# Reading a Nanobody Interface, Change by Change

The starting design is a 117-residue nanobody that rests its three CDR loops and part of its framework against a nucleotidyltransferase domain-containing protein from a Bacteroidales bacterium. Every structure and binding outcome here is a computed prediction, not a measurement.

Target sequence: MNIAIQNLASDLKSRFPEICFAFLFGSSQDGEVREGADIDLAVWLEDPSKRAELIPRIIGVVEAVVPRISCDLTLLNDAGEQLAFEALTGRELFIRDEAMDHYAAWYSLTCREYEDTIAWMKKQLLYRGYEVQWDH

Starting design: QVQLQESGGGLVQPGGSLRLSCAASGFTIGDALMRWYRQAPGEEREFVAFIFIGSDRINYADSVKGRFTISRDNGKNTLYLQMNSLKPEDTAVYFCVALRRDGSYSWGQGTQVTVSS

This is the structural model for those sequences.
């Protein structure tokens, strides 16, 4: 099934001023989702202390727009570097103009942490004699 | 000093093609996340495409996928947007944006694309 990504982005942006920026990632980022699959949504909240209230409301909106599919929500405020990097290179839903400085700082940190982790893993694998395929 | 200069916009008939360029100075485009945005009159800026740092990771908005191609030439330090099968709804000012690894970012001044019969 195809999801209306433009409608999803518009609904999330209009209903949740608390979301600074949002991405789809994983297999759902192209808008083609198989029955029983999850939609992988990543969001950055302006105030993550409100997560208990906001997370169920955000999931509810997504599942209303895309029936018969479940939403797997990642809070980028708390995500580890690998998952953050997957979201960063995924499908942009929106980045609010007023949140560009927050996005740029998150981008910078995520890239540095991810590259440090990959460099460490590559060094460990080369020590053991394996070739490492570089993937960004 | 960092600068981005777009060019290649203009008036074109529906179904036509344009190639936009974004010449960068003061940094190496291969070291930045390069993006195209567009803005039609009275509308918010809309994401068009990005090309990620030093990789082939590329993403497009649904509205342009299959018609537009983002690319770069590191030798000329220039980002491109090849726009084919243009439609009136593609009419907008097109901006390039560079997001560098240190978290700094820059916008170009934009180039007008007008698609009308």

Residues are numbered sequentially along each chain, not by an antibody scheme. The binder's CDR2 lies against target F85, L88 and T89, while CDR3 follows the target helix running from M100 to E115. Binder R35 and Y37 both bond to target E92, and framework residues E44, R45, D62 and K65 form salt bridges with target K13, D97, R91 and D30, respectively.

Each design is made from the best so far, called the reference, and compared with it.

## 1. F50I and Y105Q

Problem: Do F50I and Y105Q improve complementarity at the interface?

Solution: No, predicted binding worsens greatly. In the reference, binder F50 rests on target T89, while binder Y105 covers target M100 and A104 and hydrogen-bonds to D101. The variant cannot be placed reliably. Losing either aromatic ring could be responsible.

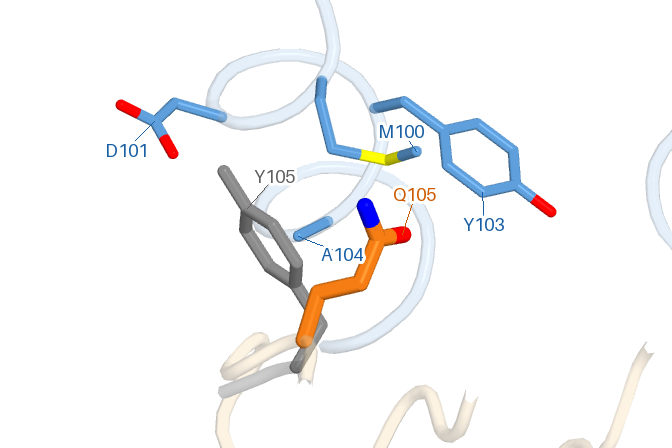
Y105Q overlaid on the reference pose, with the old side chain gray, the new one orange, and target M100, D101, Y103 and A104 blue. Dashes in these pictures mark polar contacts in a single prediction; a bond that most other predictions lack is treated as absent in the text.

## 2. R100L

Problem: Should we consider R100L a downgrade from the reference?

Solution: Yes, a predicted downgrade. This CDR3 arginine only grazes target Y107, yet with leucine the binder's position becomes uncertain. Direct contacts do not explain the loss.

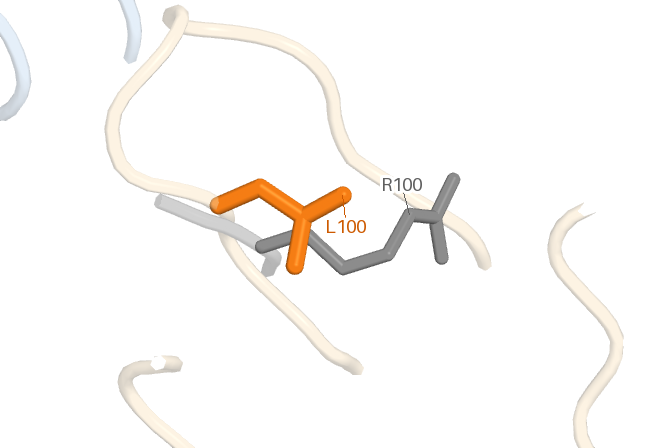
R100L, with no target residue near enough to draw.

## 3. N59L, R100L and D102S

Problem: Do N59L, R100L and D102S make a stronger binder or a weaker one?

Solution: A far weaker one, as modelled. The original residues make only glancing contact: binder N59 with target Q29, T89 and G90, binder R100 with target Y107, and binder D102 with target S108 and R112. No dependable pose emerges. Since R100L alone costs less, the other changes probably add to the damage.

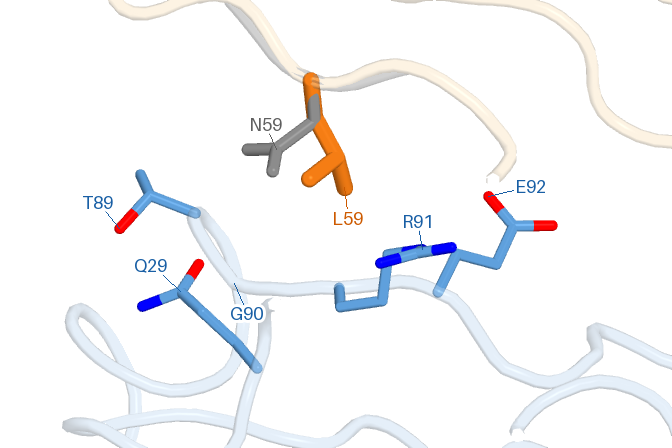
N59L overlaid on the reference pose, near target Q29, T89, G90, R91 and E92.

## 4. A32W and R101N

Problem: Do A32W and R101N improve the fit to the target?

Solution: No, computed binding worsens. In CDR1, tryptophan merely brushes target Y107, as alanine does. Binder N101 keeps the backbone hydrogen bond to target S108 but trades a salt bridge with target E115 for a hydrogen bond. Binder G103 gains a backbone bond to target S108, while binder F52 leaves target L88. Either the added bulk or the lost charge may matter.

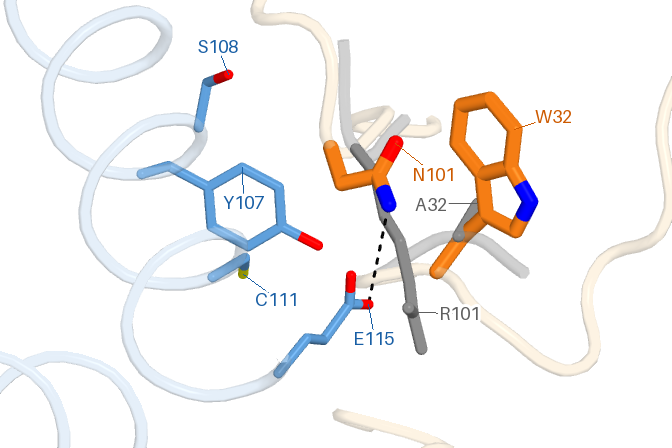
R101N and A32W with target Y107, S108, C111 and E115.

## 5. L33I and Y105I

Problem: Is the design with L33I and Y105I a step down?

Solution: Yes, the prediction is a step down. Binder L33 normally leans on target Y107, and binder Y105 engages target M100, D101 and A104. The variant has no trustworthy pose. Isoleucine's branching close to the backbone may suit either site poorly.

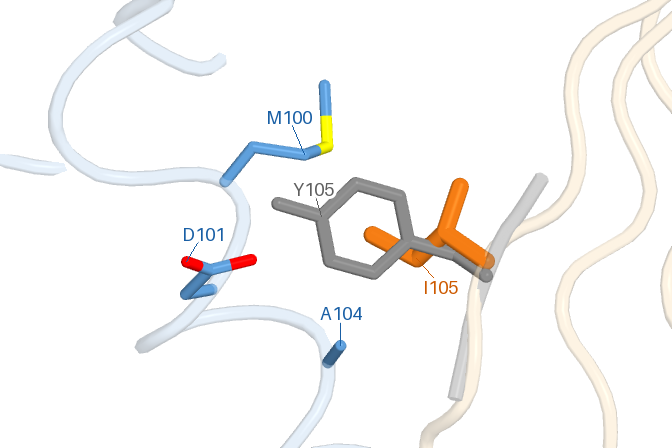
Y105I beside target M100, D101 and A104.

## 6. R35K, N59Q and L99M

Problem: Which better describes the design with R35K, N59Q and L99M: stronger or weaker?

Solution: Far stronger in prediction, and it becomes the reference. In CDR1, K35 preserves the salt bridge to target E92 and the hydrogen bond to target Y103, and now also packs against that ring. In CDR3, M99 covers target Y103, A104 and Y107, as leucine does. Binder Y37 gains packing against target E92.

The contacts change most in CDR2. Glutamine is one methylene longer than asparagine, and Q59 hydrogen-bonds to target Q29 and the T89 backbone while lying against G90 and R91. That reach plausibly helps, although the three changes share the credit.

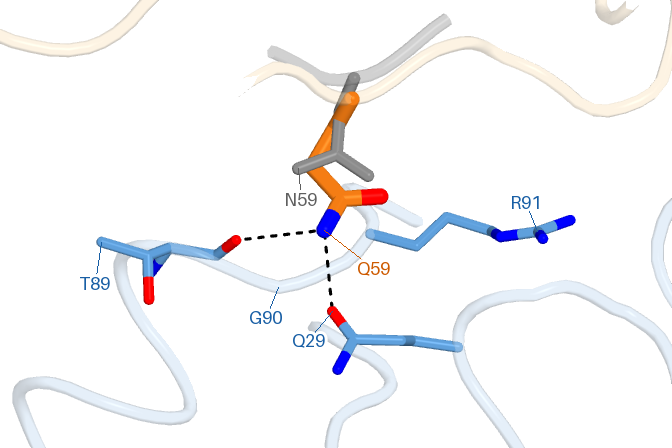
N59Q among target Q29, T89, G90 and R91.

## 7. Y105L

Problem: Does Y105L improve complementarity with the target?

Solution: No, modelled binding worsens. Leucine still covers target M100 and A104 but cannot hydrogen-bond to D101. Binder W107 gains contact with target M100, and binder Y37 loses its packing on target E92. Hydrophobic contact alone seems an incomplete substitute for tyrosine's ring and hydroxyl.

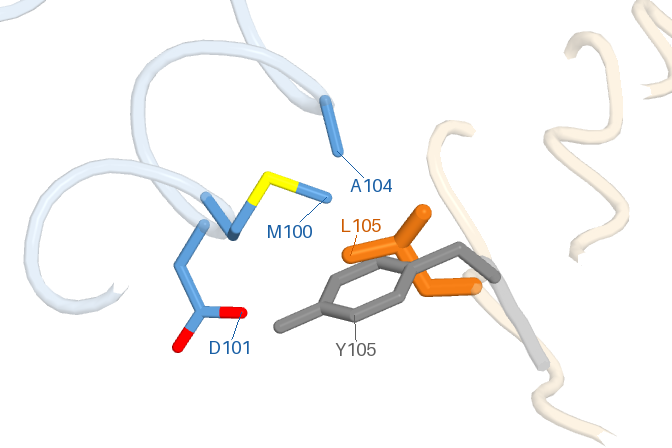
Y105L beside target M100, D101 and A104.

## 8. F52W, R57T and Y105G

Problem: Should F52W, R57T and Y105G together count as a downgrade?

Solution: Yes, a large predicted downgrade. In the reference, binder F52 nestles among target F85, L88, T89, Y107 and C111, and binder R57 hydrogen-bonds to target T89. The variant finds no convincing placement. Tryptophan may crowd the pocket, threonine may fall short, and glycine leaves no side chain for target M100, D101 and A104. We cannot separate these effects.

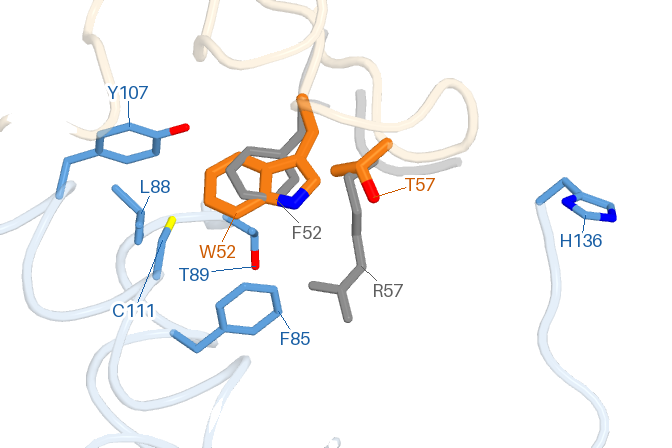
F52W and R57T with target F85, L88, T89, Y107 and C111.

## 9. R101K

Problem: Is the R101K design a stronger binder than the reference, or a weaker one?

Solution: Neither; it is expected to bind about equally, so the reference keeps arginine. Lysine retains the backbone bond to target S108 and the salt bridge to E115, adding some packing on that glutamate. Either long, positive side chain appears adequate here.

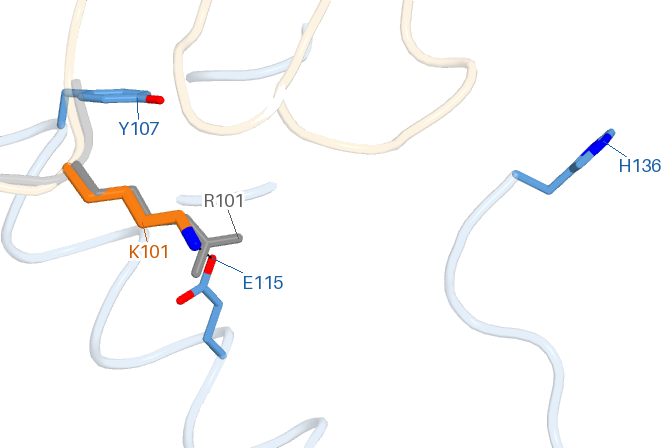
R101K near target Y107, E115 and H136.

## 10. L33A and R57H

Problem: Do L33A and R57H make the interface more complementary?

Solution: Yes, predicted binding improves, and both changes enter the reference. Binder A33 still touches target Y107 despite being smaller. Binder H57 rests on target T89 without arginine's hydrogen bond, and binder F50 loses contact with that threonine. These contacts do not explain the gain, and neither change is tested alone.

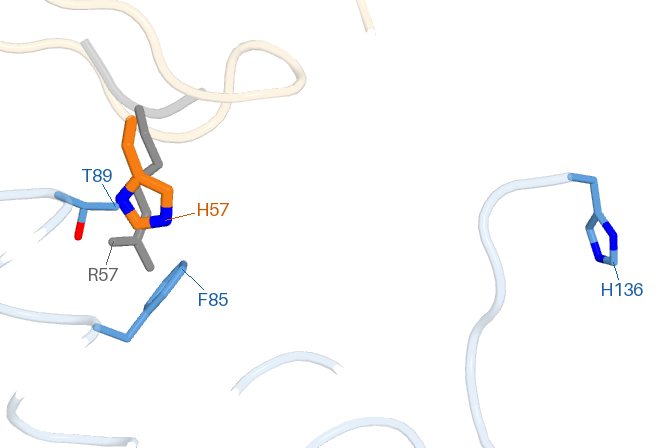
R57H near target F85, T89 and H136.

## 11. M99A and G103S

Problem: Would we call the design with M99A and G103S a downgrade?

Solution: Yes, and by a wide computed margin. Binder M99 spans target M100, Y103, A104 and Y107, whereas alanine reaches only Y107. Binder S103 makes a backbone bond to target S108, which glycine only skims. Binder Y105 gains target Y103 but loses its bond to D101, and binder Q59 and K65 lose target R91 and D30, respectively. Stripping hydrophobic cover from the helix is a plausible cause, though serine may contribute.

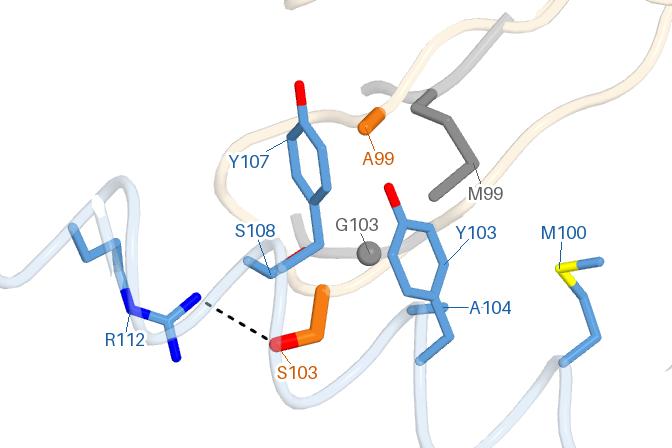
M99A and G103S along target M100, Y103, A104, Y107 and S108.

## 12. R100K and Y105W

Problem: Do R100K and Y105W strengthen the binder or weaken it?

Solution: They are predicted to weaken it. Binder K100, like arginine, scarcely meets target Y107. Binder W105 lies against target M100 and Y103, giving up tyrosine's contact with A104 and hydrogen bond to D101. This fits a preference for tyrosine, without ruling out a cost from R100K.

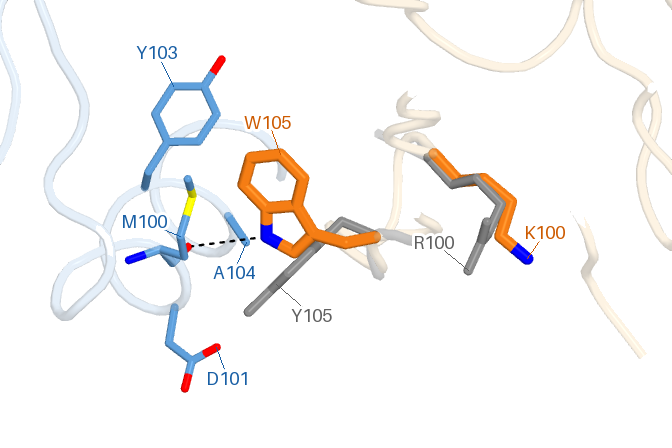
Y105W and R100K with target M100, D101, Y103 and A104.

## 13. Q59E and D102Y

Problem: Do Q59E and D102Y improve the match to the target?

Solution: No, expected binding falls sharply, and the pose becomes unreliable. Binder Q59 bonds to target Q29 and the T89 backbone. Glutamate has a similar shape but is charged and lacks the amide's hydrogen-bond donor, which may disrupt that arrangement. Binder D102 only brushes target S108, and a bulky tyrosine there could also interfere.

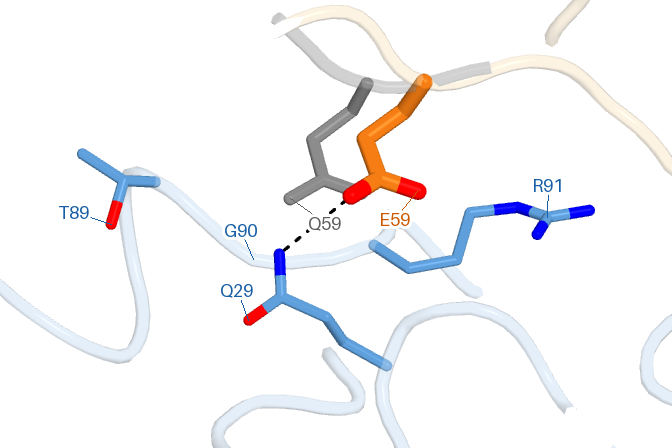
Q59E near target Q29, T89, G90 and R91.

## 14. A33S and R101G

Problem: Are A33S and R101G a step backward from the reference?

Solution: Yes, a long step backward in prediction. Binder S33 keeps alanine's contact with target Y107 and adds a hydrogen bond. Binder G101 bonds through the backbone to target S108 and R112 but loses the E115 salt bridge. Binder H57 and W107 gain contacts, while binder Q59 and K65 lose some. Glycine may loosen CDR3, or serine may be costly to bury; new hydrogen bonds do not guarantee a gain.

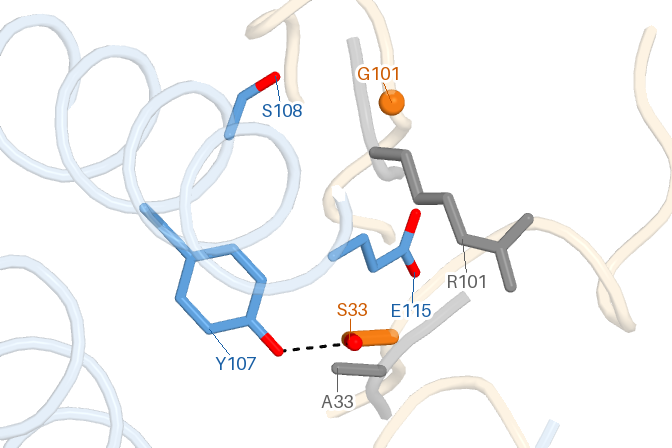
R101G and A33S with target Y107, S108 and E115.

## 15. A33L, G54S and Q59N

Problem: Which describes the design with A33L, G54S and Q59N: a stronger binder or a weaker one?

Solution: A weaker one, as computed. Binder position 33 touches target Y107 either way, and position 54 makes no lasting contact. Binder N59 bonds to target Q29 and the T89 and G90 backbones but lacks glutamine's packing on G90 and R91. Binder F50 and Y105 gain packing, while binder K65 loses target D30. Two changes here undo earlier ones, so the result is consistent with a preference for A33, Q59 or both.

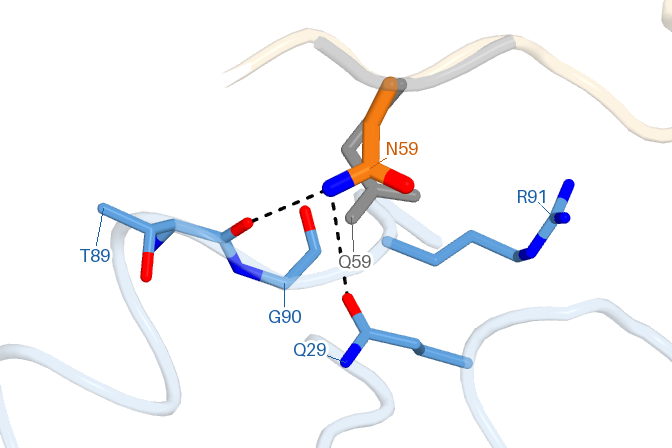
Q59N among target Q29, T89, G90 and R91.

## 16. F52Y

Problem: Does F52Y improve complementarity at the interface?

Solution: Yes, modelled binding improves, and this becomes the reference. Tyrosine keeps the ring's contacts with target F85, L88, T89, Y107 and C111, and adds packing and a hydrogen bond with E115. Binder R101 gives up its salt bridge to that glutamate, while binder F50 and H57 gain contact with target T89 and F85, respectively. The hydroxyl appears to serve the pocket's polar rim without disturbing its hydrophobic interior.

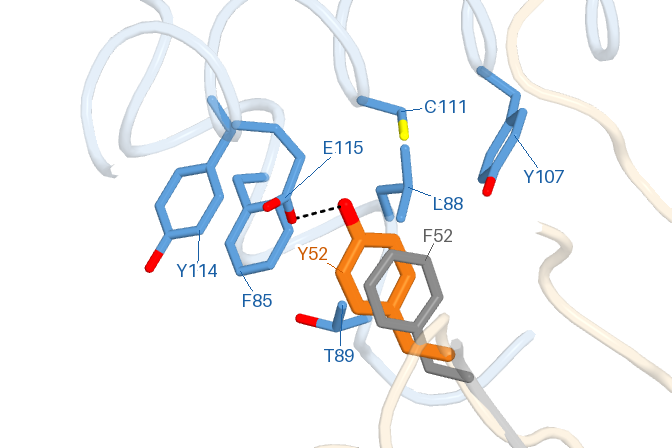
F52Y among target F85, L88, T89, Y107, C111 and E115.

## 17. K35L

Problem: Should K35L be considered a downgrade?

Solution: Yes, a severe predicted downgrade. Binder K35 pairs with target E92 and both bonds to and packs against target Y103. With leucine, no reliable pose remains. A shorter, nonpolar side chain probably leaves the glutamate without the positive partner that arginine and lysine both supply.

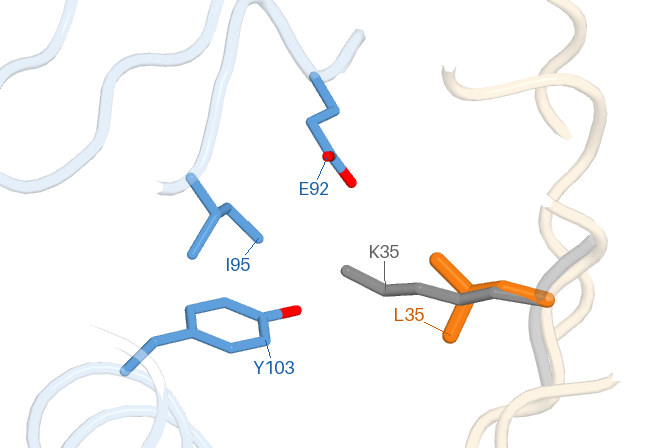
K35L overlaid on the reference pose, near target E92, I95 and Y103.

## What the target wants

The best design overall is design 16, carrying L33A, R35K, F52Y, R57H, N59Q and L99M. It is predicted to bind far better than the start, with a confidently modelled interface.

Final design: QVQLQESGGGLVQPGGSLRLSCAASGFTIGDAAMKWYRQAPGEEREFVAFIYIGSDHIQYADSVKGRFTISRDNGKNTLYLQMNSLKPEDTAVYFCVAMRRDGSYSWGQGTQVTVSS

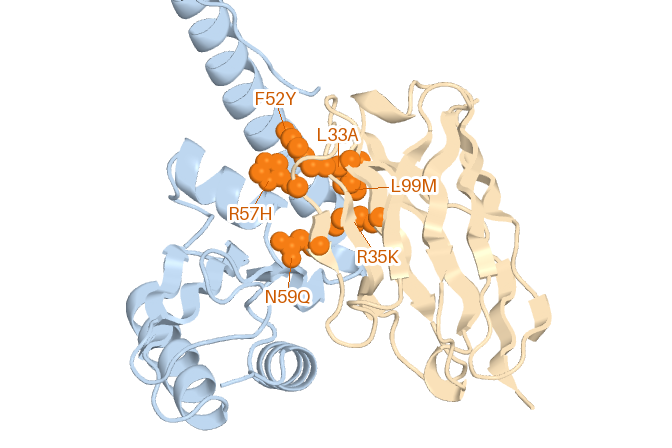
The final complex, with the target pale blue, the binder pale orange, and side chains that differ from the start as orange spheres.

The predictions favor a positive side chain at binder position 35, facing target E92, and tyrosines at binder positions 52 and 105, whose rings cover hydrophobic patches while their hydroxyls reach target E115 and D101. Single changes support each of these preferences.

Evidence from combined changes also favors glutamine at binder position 59 against the target's T89–R91 stretch, methionine at 99 along the target helix, and alanine at 33 together with histidine at 57. At binder position 101, arginine and lysine perform alike where compared.

The predictions argue against leucine at binder positions 35, 100 and 105. More tentatively, they discourage shrinking position 99, placing an acid or a hydrophobe at 59, and putting a short, neutral residue at 101. Overall, they favor side chains that preserve hydrophobic packing while offering a suitable partner to the target's nearby acidic residues.